# A nanobody against a chytrid rhodanese domain

How do you grip a surface where acidic, basic and greasy side chains sit next to one another? Covering a charge costs it its water, so a binder has to offer a partner or a snug fit in return. That is the problem posed by our target, a rhodanese domain-containing protein from Chytriomycetaceae fungi. Every structure here is computed, and every effect on binding is a prediction rather than a measurement.

The target sequence: MWSSQSAPTLEPEELADWMRDPSKKPNVDYLVVDVRDEDFIGGHISKALNVPSKDFHKDPSSFAAQLAAPKKVVFHCALSQVRGPKAANAYLRDVVAATGSNQQVYVLQGGFTSWQLRYGKDASLTENYDEELWKHNY

The starting nanobody: QVQLQESGGGLVQPGGSLRLSCAASGTIYGLLYMGWYRQAPGKERELVASIFGGSYKKYAESVEGRFTISRDNVKNTLYLQMNSLKPEDTAMYYCRDEEWESWGQGTQVTVSS

This is the structural model for those sequences.
């Protein structure tokens, strides 16, 4: 049943709440898929999987097995304005709808740029954070 | 939607220099993640240089040390300074906003004696 035309947005605070909830496990209850390309630098959300958007769009369905386990999949890029939503919607169409999956698909609002402002220095939520990159690049 | 317009191309002798400009309109978010690409006749479009934020820059090996990517967020303009140009740099050059996935129409650079 196709009741939604696009993946809804998820607030960064809500994702952080999932990650801090001891009853929720990465790659079981949720998985963050970071589709940044050459701009996959300066840190990433803890345990996120980087699937560069340029690779993902060659064949979105080829990633179905790799992304199948979690109940919720959260896509994002640097700003979540184009690449993140495009990847999420392609996954919804080519994987979730095509296979009848019950997975919920989201776009992280504001992408990593928004995330790092609030959670960059929190080592439990962000890996490999480079504060100097963000301090001078904004 | 972001609109991009390149300028500054032309005909130049080997060893010469050119500065390409890419004027952006349609957004005020700045040029967070931008790239310059080039395409020679019969070849695939290739990344030449990219810039993320203010100072993280990446270059194709073939142009490193000769080309410099930069930007002016006040003018919403991306630049490519091309020095020590070689005949193999001959191509149509495109700027791209990598976040919005927007391309410019291109500016031709021709390096010949």
């Amino acid at each position: 049943m196709w009741s939604s035309q696009s993946a809804p947005t998820l607030e960064p605070e809500e994702l952080a709440d999932w990650m801090r909830d001891p009853s929720k496990k990465p790659n079981v209850d949720y998985l963050v898929v970071d589709v940044r390309d050459e701009d996959f630098i300066g840190g990433h959300i803890s345990k996120a999987l980087n699937v560069p958007s340029k690779d993902f769009h060659k064949d979105p369905s080829s990633f179905a097995a790799q992304l199948a386990a979690p109940k919720k999949v959260v896509f994002h890029c640097a700003l979540s304005q184009v690449r993140g939503p495009k990847a999420a919607n392609a996954y919804l169409r080519d994987v979730v709808a095509a296979t009848g999956s019950n997975q919920q698909v989201y776009v992280l609002q504001g992408g990593f740029t928004s995330w790092q402002l609030r959670y960059g220095k929190d080592a439990s939520l962000t890996e490999n954070y480079d504060e100097e990159l963000w301090k001078h690049n904004y | 939607q972001v609109q991009l317009q390149e300028s500054g191309g032309g005909l130049v002798q080997p060893g010469g220099s050119l500065r390409l400009s890419c004027a952006a309109s349609g957004t005020i978010y700045g040029l967070l993640y931008m790239g310059w690409y080039r395409q020679a006749p019969g070849k695939e479009r290739e990344l030449v240089a990219s810039i993320f934020g203010g100072s993280y820059k990446k270059y194709a090996e073939s142009v490193e040390g000769r080309f410099t990517i930069s930007r002016d967020n006040v003018k919403n303009t991306l630049y490519l300074q091309m020095n020590s140009l070689k005949p193999e740099d001959t191509a149509m050059y495109y700027c791209r906003d990598e976040e919005w996935e927007s391309w410019g129409q291109g500016t031709q650079v021709t390096v010949s004696s």

Numbering runs sequentially along each chain, without an antibody scheme. Each mutation is made in the binder and compared with the baseline, the best design so far.

## Aromatic positions in CDR2 and CDR3

We begin in CDR2 with F52L, which leaves predicted affinity essentially unchanged. Phenylalanine lies against the target's D39, I41 and W134, while leucine keeps D39 and I41 and trades W134 for Y138. A nonpolar side chain without a ring seems to serve about as well, and the baseline keeps F52.

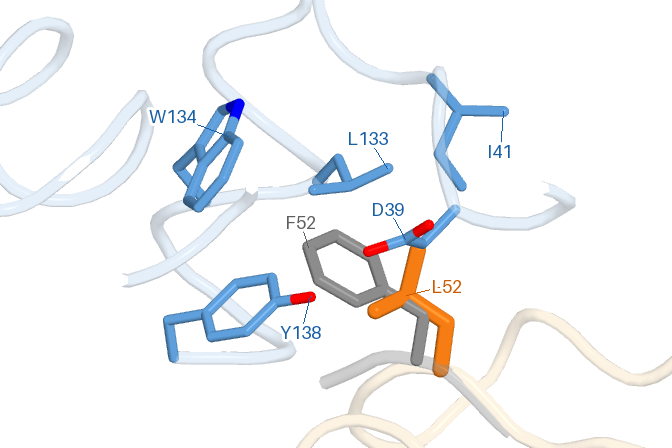
F52L beside target D39, I41, L133, W134 and Y138, with the old side chain gray, the new one orange and target residues blue. The close-ups each come from a single predicted structure, whose polar contacts are dashed; the text counts only contacts that most of the models share.

W100Y, in CDR3, is expected to enhance affinity. Both rings rest on Q81 and V82 in a target loop. Elsewhere, binder Y33 leaves target E38, and the target's K54 loses both its salt bridge to binder E98 and its unfavorable closeness to binder R96. The smaller ring may let CDR3 settle differently, though these contacts offer no clear explanation. Y100 joins the baseline.

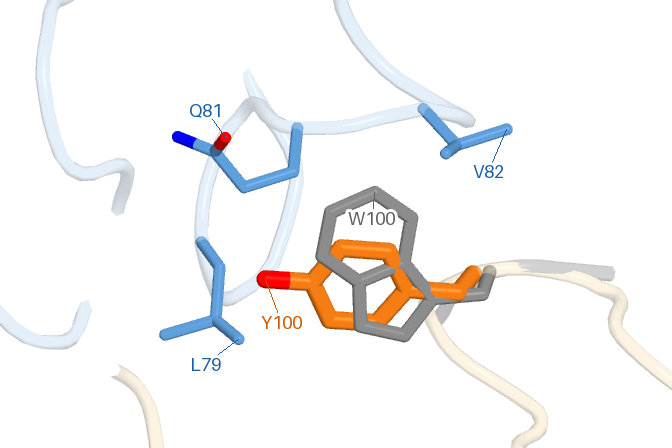
W100Y with target L79, Q81 and V82.

With Y100S, the modelled interaction gets weaker. Tyrosine covers the target's Q81 and V82, whereas the serine mutant finds no reliable binding arrangement. Serine keeps a hydroxyl, so the ring is probably what is missed. We keep tyrosine.

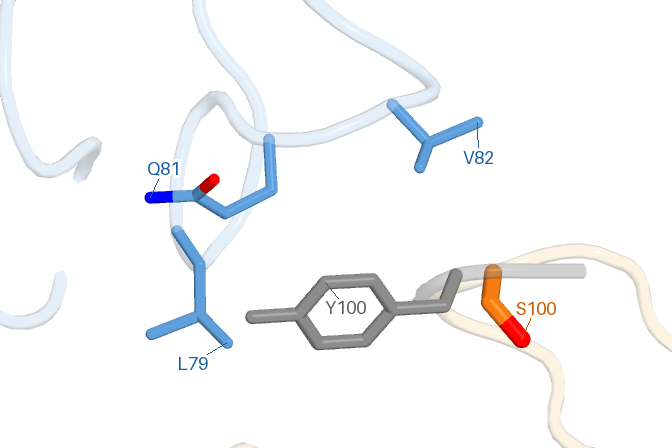
Y100S with target L79, Q81 and V82.

## The flanks formed by CDR1 and CDR2

G53L, in CDR2, is predicted to stabilize the complex. Glycine only grazes the target's N137, but leucine reaches L133, W134 and N137, while binder F52 gives up a contact with L133. The likely benefit is that a nonpolar side chain now covers the hydrophobic face of this target helix. We carry L53 forward.

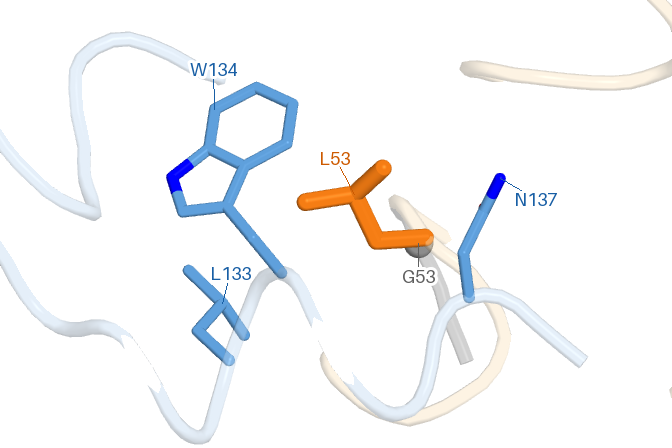
G53L with target L133, W134 and N137.

Over in CDR1, Y29F makes no appreciable difference to predicted binding. Either ring sits against the target's L79 and Q81, which suggests that the hydroxyl contributes little. Y29 stays.

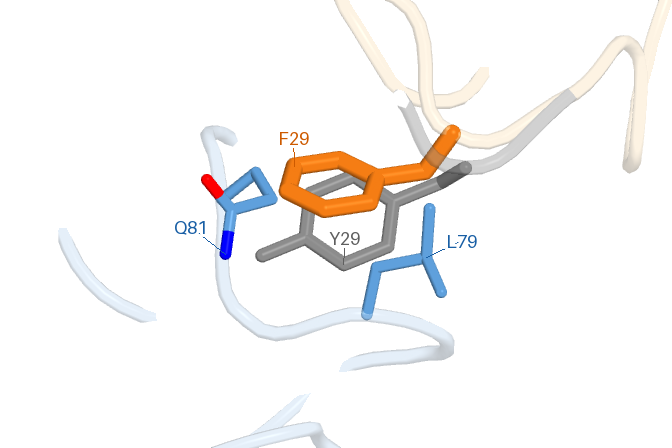
Y29F with target L79 and Q81.

Back in CDR2, Y56N also leaves the modelled interaction about where it was. Asparagine touches the target's I41 just as tyrosine does, so this contact apparently does not need a large ring. The baseline retains Y56.

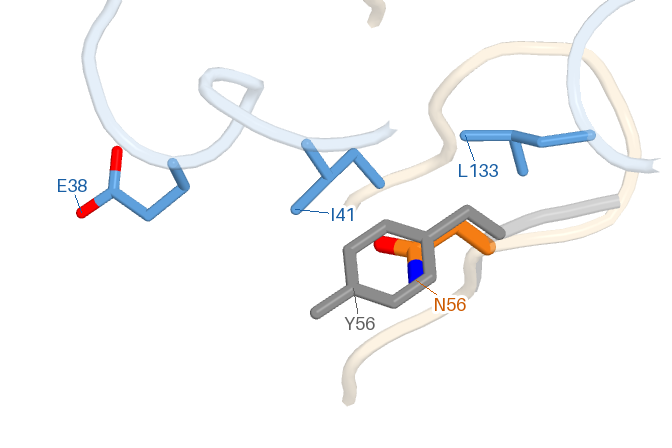
Y56N with target E38, I41 and L133.

## The acidic loop and the loop around target L79

Y33N, in CDR1, is predicted to diminish binding. Tyrosine lies against both D39 and R83 of the target; asparagine hydrogen-bonds to D39 but no longer reaches R83. CDR2 rearranges too. Binder F52 exchanges target I41 and W134 for E38, while L53 picks up I41 and swaps its packing against N137 for a backbone hydrogen bond. The new hydrogen bonds seem a poor exchange for the ring's broad surface, and we keep Y33.

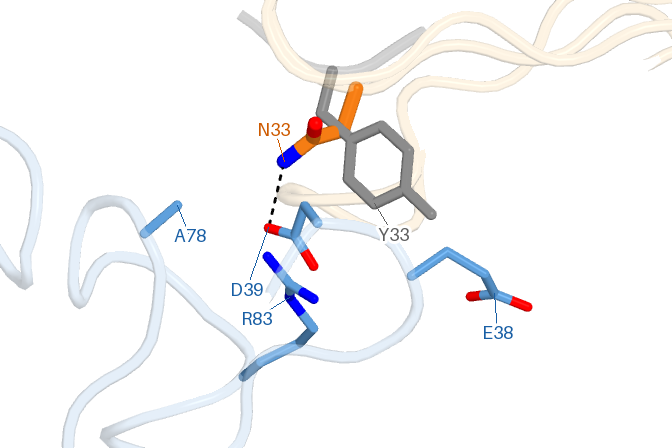
Y33N with target E38, D39, A78 and R83.

E99I, in CDR3, is expected to reduce affinity sharply. Glutamate forms a salt bridge with the target's R83, rests against L79 and hydrogen-bonds to its backbone. With isoleucine, no credible complex emerges. A hydrocarbon side chain can make neither polar interaction, and these apparently outweigh the cost of having glutamate near the target's negative D39. E99 stays.

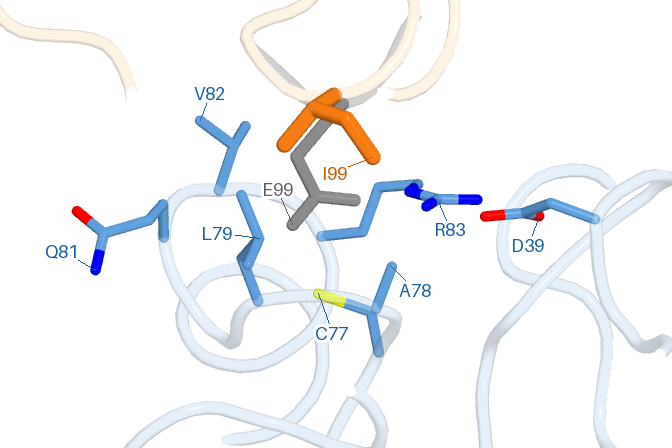
E99I with target D39, C77, A78, L79, Q81, V82 and R83.

Now take Y100S on the baseline that carries L53: it is again predicted to destabilize the complex. This time we can inspect the contacts. Serine just brushes the target's V82, where tyrosine covers both Q81 and V82. That supports the idea that the position needs some bulk, and Y100 remains.

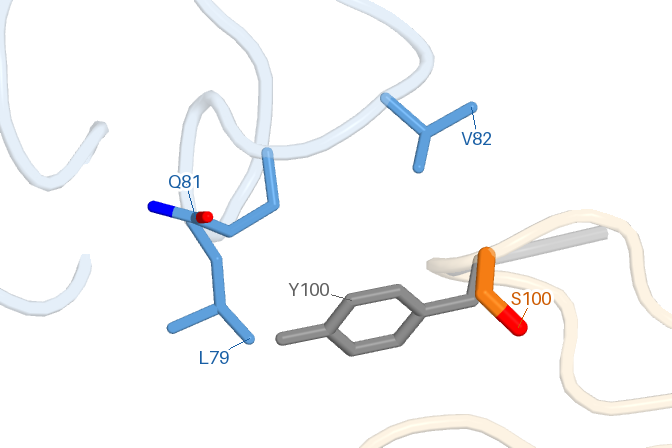
Y100S with target L79, Q81 and V82.

For Y33E, the modelled interaction gets much weaker. The ring's contacts with target D39 and R83 give way to a complex too uncertain to interpret. Glutamate might in principle pair with R83, but it also brings negative charge toward the target's E38 and D39, a plausible penalty on top of losing the ring. The baseline is unchanged.

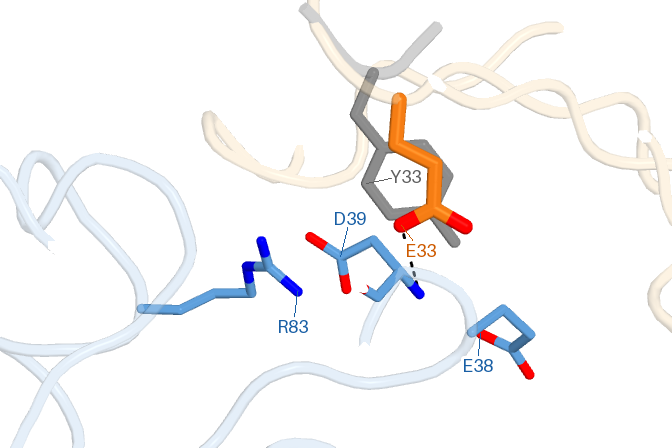
Y33E with target E38, D39 and R83.

F52R is predicted to diminish binding greatly. Phenylalanine touches the target's D39, I41 and W134, and the arginine mutant has no dependable placement. Since leucine is tolerated here, the position seems to want a nonpolar group, even with an aspartate close by. We keep F52.

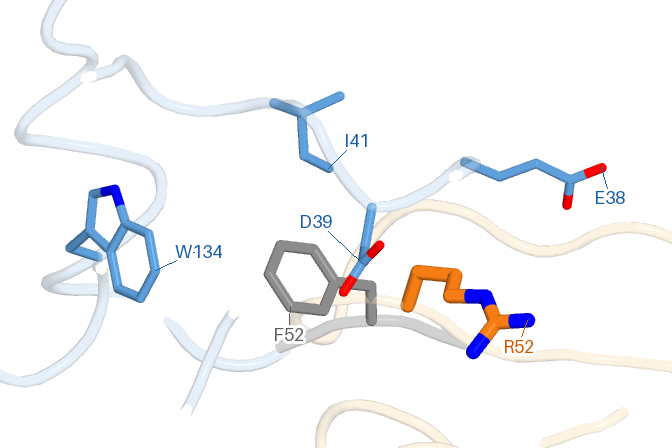
F52R with target E38, D39, I41 and W134.

Y33K is expected to reduce affinity steeply. Lysine replaces the ring lying against target D39 and R83, and no convincing bound structure results. A positive charge might suit D39, but would be repelled by R83. Both charges fare worse than neutral asparagine, which itself trails tyrosine, so I infer that this spot favors a broad, uncharged side chain. Y33 stays.

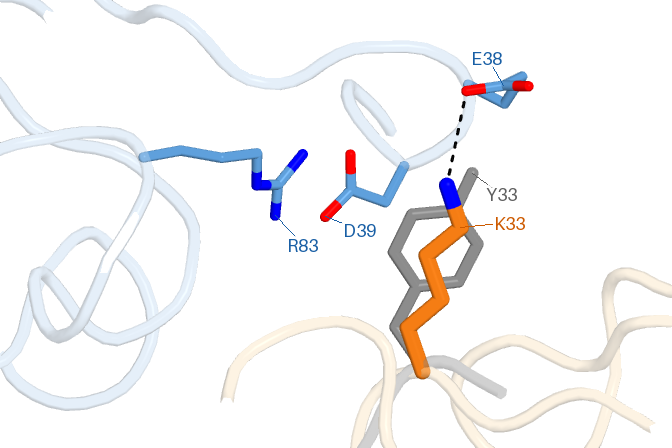
Y33K with target E38, D39 and R83.

## The target's R83 helix and its neighboring loops

E101F, in CDR3, is predicted to destabilize the complex. Phenylalanine preserves glutamate's packing against target V82 and R83 but cannot form its salt bridge with K86. Binder Y33 also loses R83, and E99 loses its hydrogen bond to the L79 backbone, although L53 gains a backbone hydrogen bond to target N137. The charge pair probably helps hold CDR3 against this helix, and we retain E101.

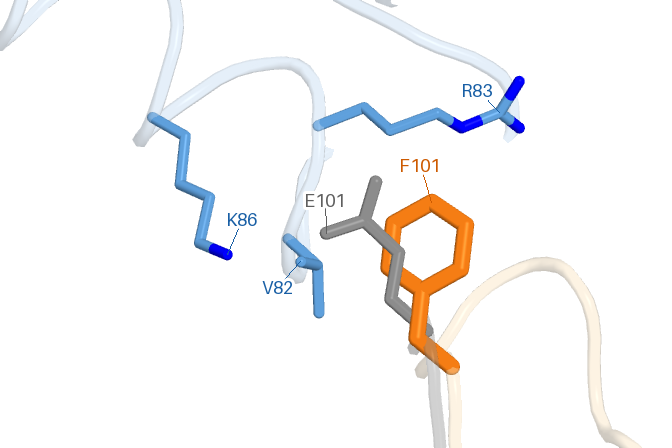
E101F with target V82, R83 and K86.

E98P, also in CDR3, is predicted to boost binding. Glutamate makes only glancing contact with the target's R83. Proline nestles against E38 and D39, and its backbone hydrogen-bonds to R83. Binder Y33 gains target E38 and I41, and framework Y37 gains a hydrogen bond to E38, while Y29 leaves L79, Y33 leaves R83 and F52 leaves D39. Removing a negative charge near the acidic loop may help, as may stiffening CDR3; this mutant cannot separate the two. P98 enters the baseline.

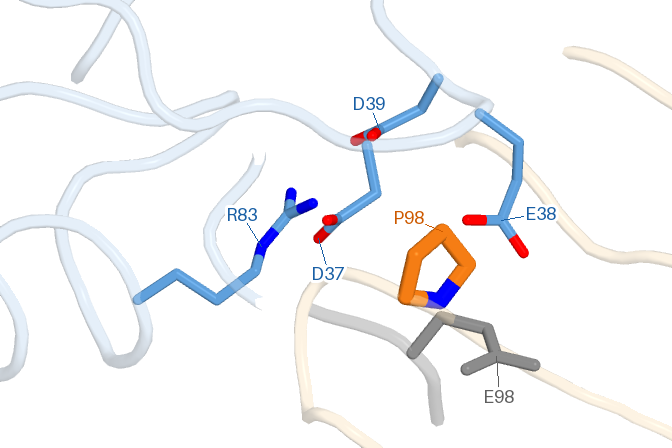
E98P with target D37, E38, D39 and R83.

Y29Q, in CDR1, makes the modelled interaction far weaker. Tyrosine now rests on the target's Q81, whereas glutamine merely skims L79, and binder L53 loses target H136. Given that phenylalanine is tolerated on an earlier baseline, the ring seems to be what counts, perhaps by helping to position the binder. We keep Y29.

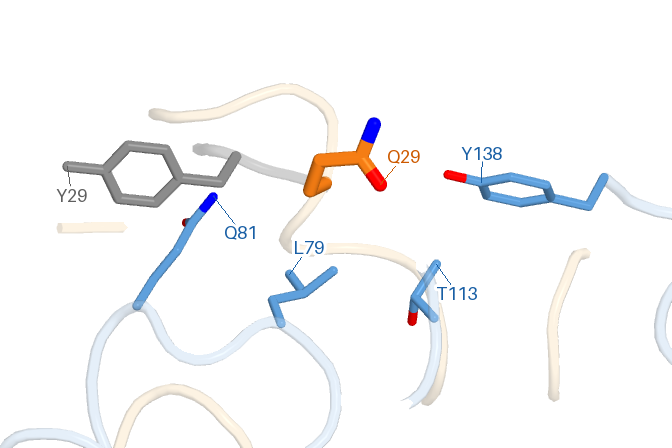
Y29Q with target L79, Q81, T113 and Y138.

## What this target wants

The best design combines W100Y, G53L and E98P. It is expected to bind much more strongly than the starting nanobody, though its modelled interface is only moderately certain.

Its sequence: QVQLQESGGGLVQPGGSLRLSCAASGTIYGLLYMGWYRQAPGKERELVASIFLGSYKKYAESVEGRFTISRDNVKNTLYLQMNSLKPEDTAMYYCRDPEYESWGQGTQVTVSS

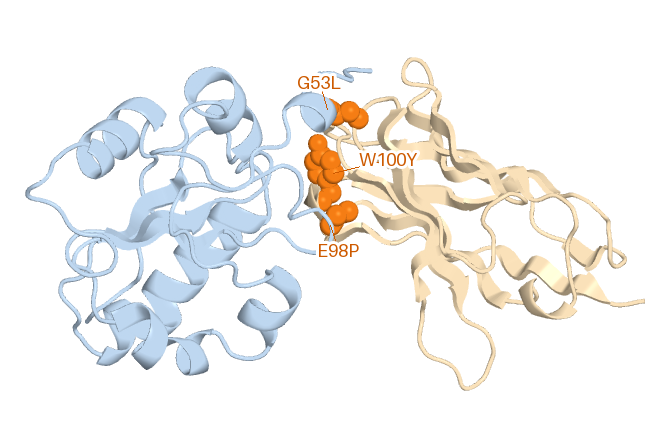
The whole final complex, with the target pale blue, the binder pale orange and side chains that differ from the start as orange spheres.

The predictions favor acidic side chains facing the target's basic helix: binder E99 pairs with R83 and hydrogen-bonds to the backbone of A78 and L79, while E101 pairs with K86. At the target's acidic loop, they favor uncharged packing from Y33 and P98. Binder Y37 and R96 supply polar partners for target E38, though neither is tested by mutation.

Around that center, the predictions favor nonpolar side chains at binder positions 52 and 53, covering target I41, L133 and W134. They also favor a ring at 29 against target Q81, and tyrosine over tryptophan or serine at 100 against V82. Position 56 appears more forgiving.

The changes they warn against are putting either charge at 33, placing arginine at 52, trading the glutamates at 99 or 101 for hydrophobic residues, and replacing the rings at 29, 33 or 100 with smaller polar side chains.